Interviewer: A tryptophan on a target helix stands out at this site, with both binder helices lying against it. The target is a STAS/SEC14 domain-containing protein from Celeribacter baekdonensis: MIRIDTLNDTALAVTLEGNITSDDIKVVETALEPMLQRPAPYGLMVDLTGFSDFTAGALFEDFRYEMSLIRRWNEFHHMSIVTDRNWVGTWVGMIQPLFPKIEIKLFGPDQRAEARAFAASVTSAPVT

The starting design is a 64-residue minibinder: DEEEEKEEEERLYLILIAFRTLKLGLVYENRNGGKGVDDDDVIEFAQSVFFYLVYYFYYNYLNQ

Predicted starting complex, target first:
Amino acid sequence: MIRIDTLNDTALAVTLEGNITSDDIKVVETALEPMLQRPAPYGLMVDLTGFSDFTAGALFEDFRYEMSLIRRWNEFHHMSIVTDRNWVGTWVGMIQPLFPKIEIKLFGPDQRAEARAFAASVTSAPVT
Amino acid sequence: DEEEEKEEEERLYLILIAFRTLKLGLVYENRNGGKGVDDDDVIEFAQSVFFYLVYYFYYNYLNQ
């Protein structure tokens, strides 16, 4: 199951719970569509604490959607990841040079408020 | 300019591969955690998958 929280016009929080299906991925796609119609940049929070597995259909649908956004990944400037899995931070640190425009911060399960705030802070709409 | 634009495009594909590998690492960890898999094992798995996908990408997409 995936739960979506709209943080503001350009930021979403996505919570993964249990076994993730292709229908769950489509929930994320539907939630992102209105945000992606607005000018960049965007923020995204992903909470992995309740995650168990992806179905094969979910992995395929996720890949297809990611490929459809291939030219837009640099538009996500703030990403917060909520997890207690230490290796995730290690992996993010190792791949960080690949995405200098994307700031990724890791937060523990007790820091969800901070994680949401970081994802939402991408909306410094440059009206100035 | 064309060279810089090509390099940016390649970077976008590498970003996709890197995050997809993270997702595969999550699956690997959860499916194998009861078998004594630790963080170093998951990182080793993620590195192997990342380099395999990067090799596959360059061989089949950019060189055709």

Designer: That tryptophan is target W91. All structures and binding effects here come from a prediction model, not from laboratory measurement.

Interviewer: What about changing the binder's L to K at position 16, K to N at 23 and R to N at 31?

Designer: L16 lies against target E66, M67 and I70, K23 forms salt bridges with D62 and E66, and R31 with D53. The mutant is predicted to diminish binding. K16 leaves I70, and the neutral asparagines lose those bridges, which probably matters on this acidic stretch.

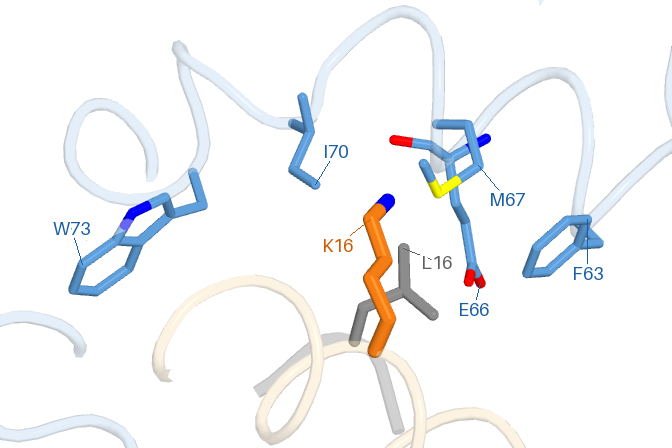
L to K at position 16 near target E66, M67 and I70, with the old side chain gray, the new orange and target residues blue. Each close-up shows one of several predicted models, with close polar atoms joined by dashes; the description keeps to bonds found in a majority of the models.

Interviewer: And E to D at position 9, with A to Q at 46?

Designer: E9 pairs with target R71, and A46 rests on W91. Predicted binding diminishes. D9 keeps the bridge and Q46 adds W87, but binder T21 loses W91, perhaps through crowding.

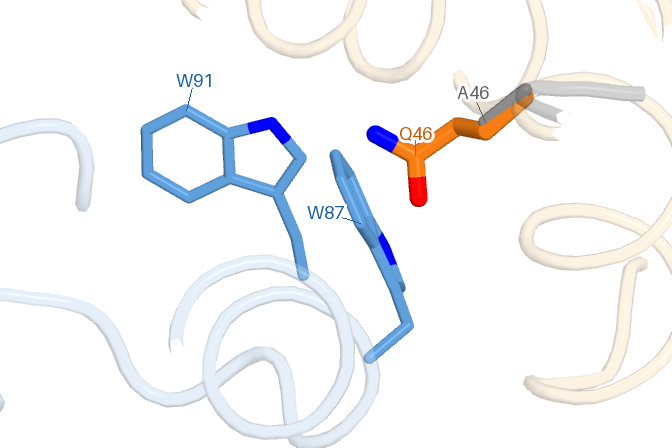
A to Q at position 46, beside target W87 and W91.

Interviewer: E to T at position 8, L to W at 16 and I to H at 43?

Designer: E8 hydrogen-bonds to target N74, L16 covers E66, M67 and I70, and I43 touches W87, T90, W91 and M94. Together they are predicted to diminish binding. W16 adds F63, but T8 has no lasting partner and the more polar H43 gives up W87 and M94, possibly outweighing that gain.

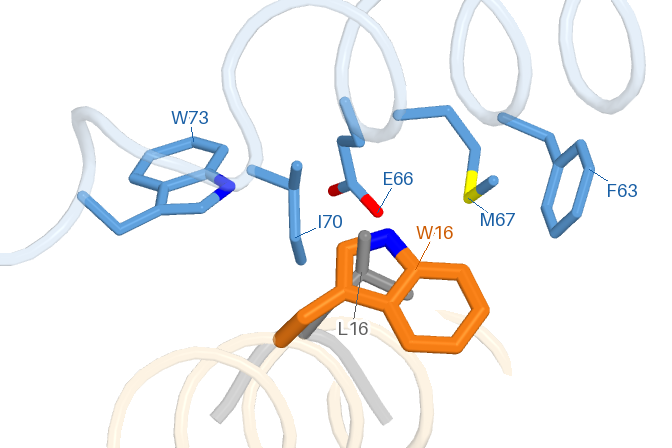
L to W at position 16, among target F63, E66, M67 and I70.

Interviewer: What about I to L at position 43 alone?

Designer: I43 sits on that same largely nonpolar patch. The prediction leaves binding about unchanged. L43 misses target M94 but keeps W87, T90 and W91, so a similar hydrocarbon seems to serve.

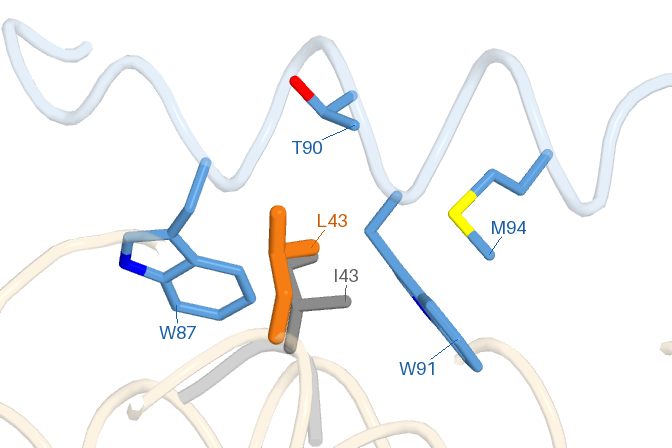
I to L at position 43, with target W87, T90, W91 and M94.

Interviewer: Q to M at position 47?

Designer: Q47 leans on target M94. Modelled binding holds steady. M47 also reaches W91, apparently to little benefit.

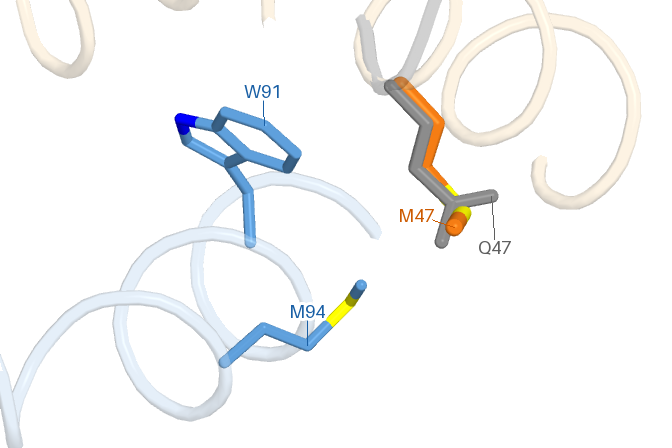
Q to M at position 47, beside target W91 and M94.

Interviewer: How about L to N at position 12, Y to H at 13 and I to F at 15?

Designer: L12 touches target I70, R71 and N74; Y13 touches M67 and I70; I15 touches L98 and F99. This mutant is predicted to boost binding and becomes the running best. N12 hydrogen-bonds to the I70 backbone, H13 keeps I70, and F15 nestles among W73, M79, F99 and I102. The ring plausibly fills that hydrophobic hollow better, though no change is isolated.

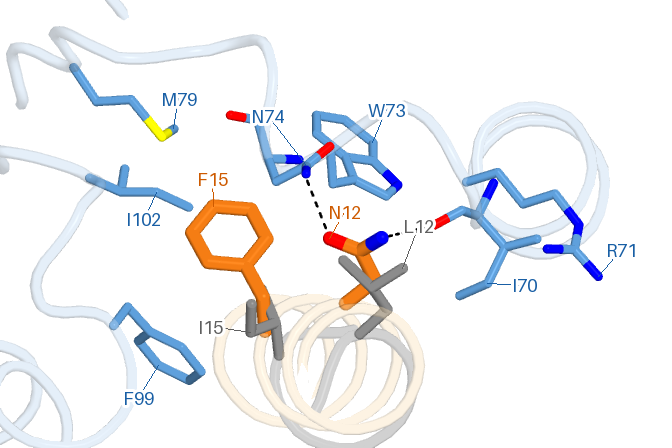
I to F at position 15 and L to N at 12, with target I70, W73, M79, F99 and I102.

Interviewer: R to L at position 11, H to E at 13 and F to L at 19?

Designer: R11 grazes target L98 and F99, H13 rests on I70, and F19 contacts M79, I95 and I104. Binding is expected to diminish. L11 and E13 keep similar contacts, but L19 touches only W73, suggesting leucine falls short of the ring's partners.

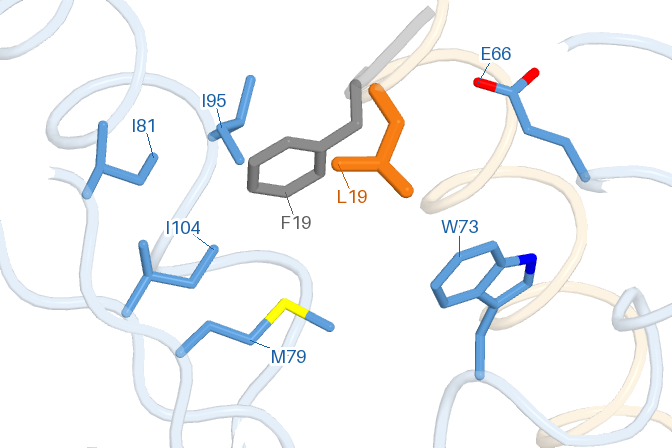
F to L at position 19, with target W73, M79, I95 and I104.

Interviewer: V to A at position 27?

Designer: V27 sits against target F54. Trimming it is predicted to diminish binding. A27 meets D53 instead, its lone methyl probably too small to cover the ring.

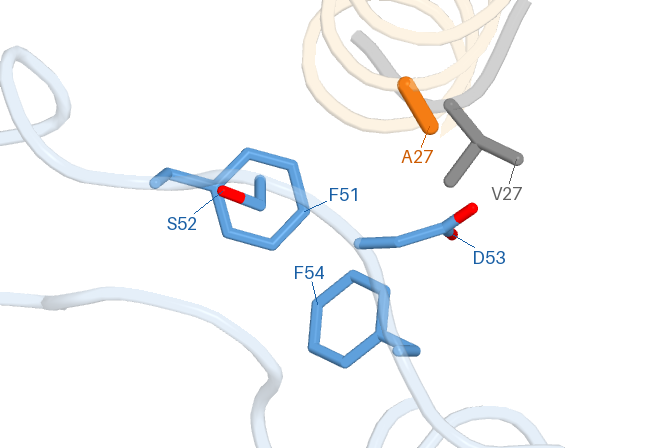
V to A at position 27, beside target D53 and F54.

Interviewer: E to L at position 9?

Designer: In the running best, E9 has no stable target partner. The change brings a predicted boost in binding and is kept. L9 lies against target I70 and R71, likely replacing an idle charge with useful nonpolar contact.

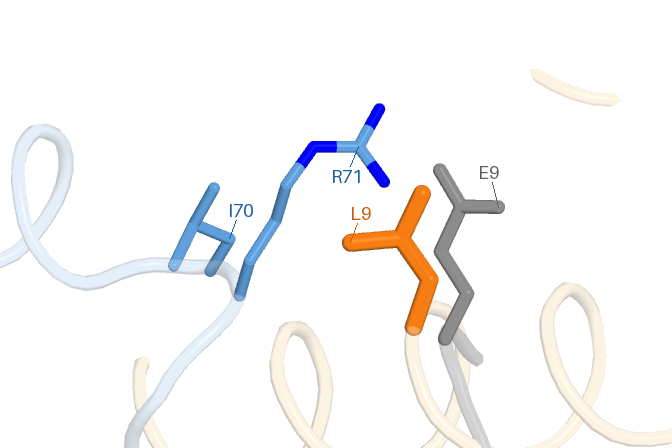
E to L at position 9, beside target I70 and R71.

Interviewer: F to I at position 15, with F to H at 50?

Designer: F15 occupies the hollow by target W73 and F99, while F50 covers W91 and I95. Predicted binding diminishes sharply, and the model cannot place the binder reliably. Losing two hydrophobic rings may be too much; the starting design does dock with I15.

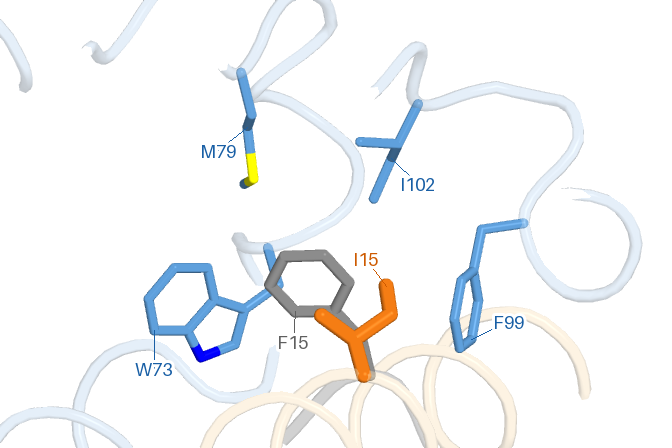
F to I at position 15, with target W73, M79, F99 and I102.

Interviewer: E to W at position 8, and G to P at 25?

Designer: E8 now bonds to target N74 and pairs with K101; G25 just brushes W87. The pair is predicted to diminish binding greatly, leaving no trustworthy arrangement. Proline may disrupt the first helix, and tryptophan cannot form the salt bridge.

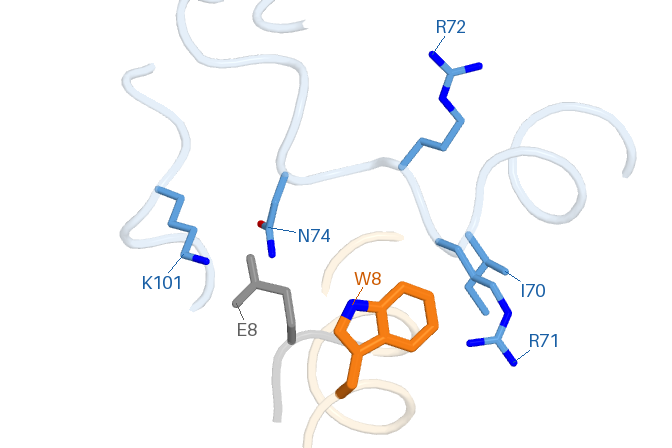
E to W at position 8, near target N74 and K101.

Interviewer: E to Y at position 8, with R to Y at 20?

Designer: E8 holds target N74 and K101. R20 bridges to D62 and E66, touches F63 and bonds to the L59 backbone. Computed binding diminishes. Y8 bonds to the R71 backbone and Y20 keeps L59 and F63, but both lose their charge pairing, a likely cost.

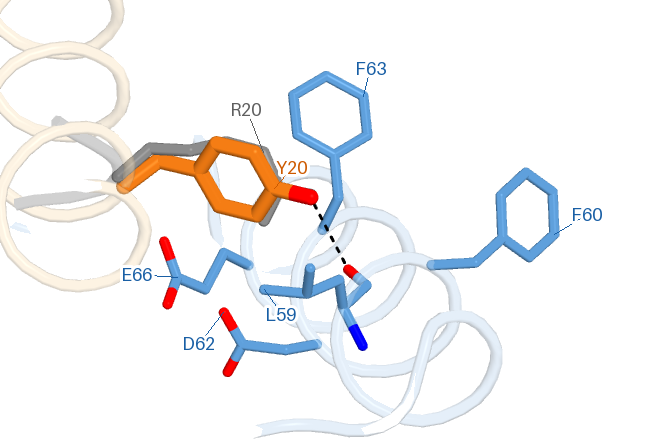
R to Y at position 20, with target L59, D62, F63 and E66.

Interviewer: E to T at position 8, F to E at 15 and F to I at 19?

Designer: E8 has those same partners, while the rings contact target W73, M79, I81, I95, F99, I102 and I104 between them. The model predicts diminished binding. T8 disengages, I19 retreats to W73 and F99, and E15 puts a charge against W73, L98 and F99, presumably a poor match.

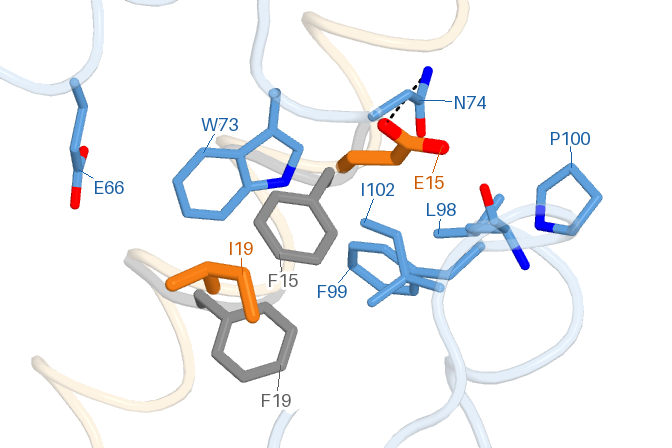
F to E at position 15 and F to I at 19, with target W73, L98 and F99.

Interviewer: A to P at position 46?

Designer: A46, in the second helix, rests on target W91. This alone is predicted to diminish binding severely. P46 makes no lasting contact, and binder A18 and T21 also lose W91. Lacking a backbone NH, proline probably distorts the helix.

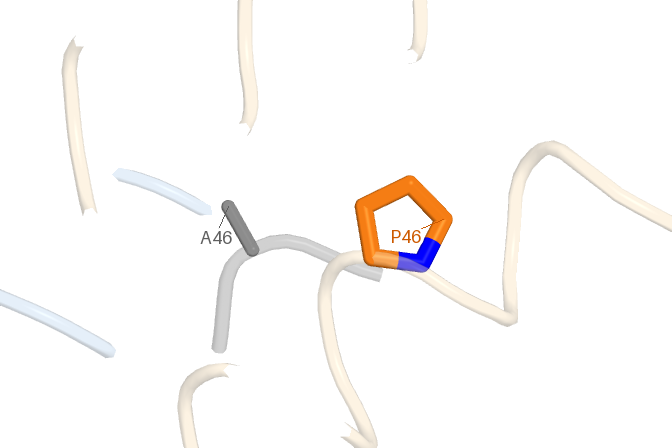
A to P at position 46, with the old binder overlaid on the new pose and no target residue near enough to draw.

Interviewer: R to M at position 11?

Designer: R11 only skims target L98, F99 and P100. No real shift in binding is predicted. M11 settles against N74 and F99, but this position seems peripheral.

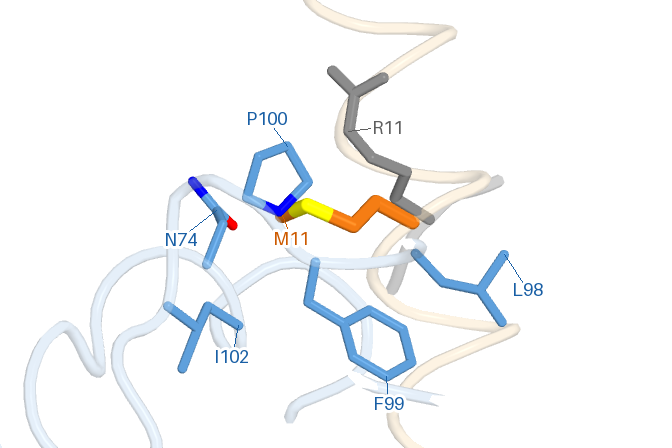
R to M at position 11, near target N74, L98 and F99.

Interviewer: E to A at position 8, with A to H at 18?

Designer: E8 engages target N74 and K101; A18 touches I95 and F99, and its backbone hydrogen-bonds to W91. Expected binding diminishes steeply. A8 loses its partners, and H18 keeps I95 and F99 but drops the W91 bond. Histidine may be too bulky and polar there.

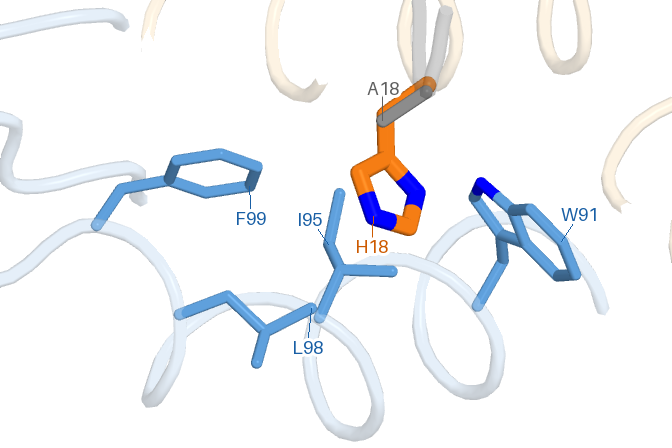
A to H at position 18, among target W91, I95 and F99.

Interviewer: L to V at position 16, and V to I at 42?

Designer: L16 spans target F63, E66, M67 and I70, and V42 touches W87. The mutant is predicted to boost binding, so both changes carry forward. V16 retains only E66, and I42 stays on W87. The contacts don't explain the gain.

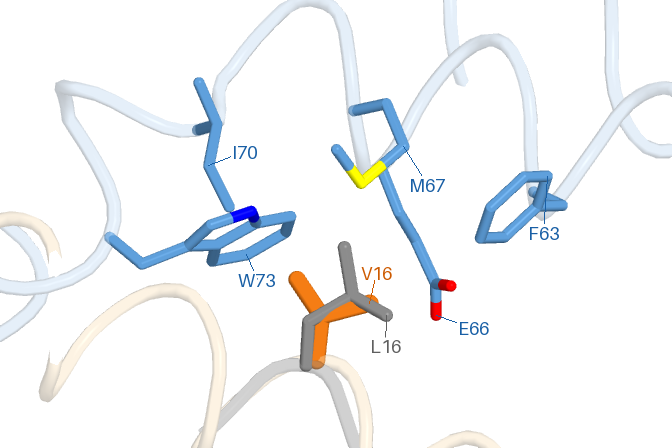
L to V at position 16, with target F63, E66, M67 and I70.

Interviewer: Q to I at position 47?

Designer: Q47 still leans on target M94. Isoleucine is predicted to diminish binding. I47 keeps M94, so the cause is unclear, though distant contacts loosen, including binder V27 on target F54.

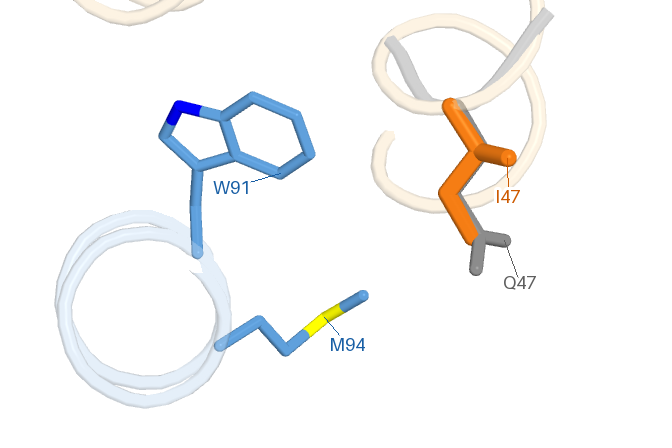
Q to I at position 47, beside target W91 and M94.

Interviewer: Which design is best overall?

Designer: The one carrying L9, N12, H13, F15, V16 and I42, confidently modelled and predicted to bind far better than the start: DEEEEKEELERNHLFVIAFRTLKLGLVYENRNGGKGVDDDDIIEFAQSVFFYLVYYFYYNYLNQ

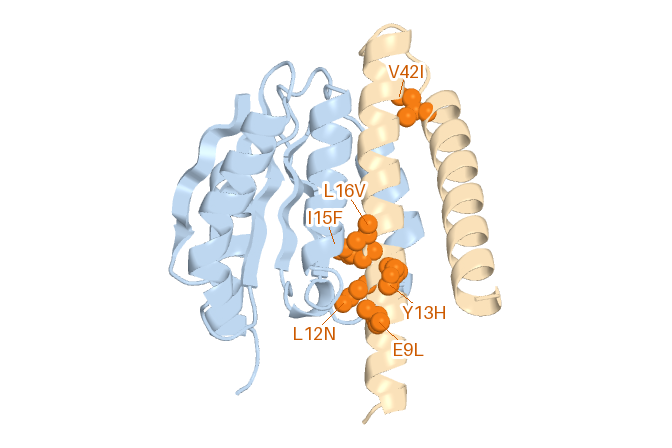
The final complex, with the target pale blue, the binder pale orange and side chains differing from the start as orange spheres.

Interviewer: What does this target want from a binder?

Designer: The predictions favor phenylalanines at binder positions 15 and 19 for the hydrophobic hollow, leucine at 9 against target I70 and R71, and valine at 27 against F54. Around target W87 and W91, they favor alanines at 18 and 46, aliphatic residues at 42 and 43, and phenylalanine at 50. Binder R20, K23 and R31 complement the acidic stretch, E8 pairs with target K101, and N12 supplies hydrogen bonds. Many of these preferences rest on combined changes. The predictions argue against helix prolines, charge in the hollow, bulk at the alanines and giving up the salt bridges along the acidic stretch.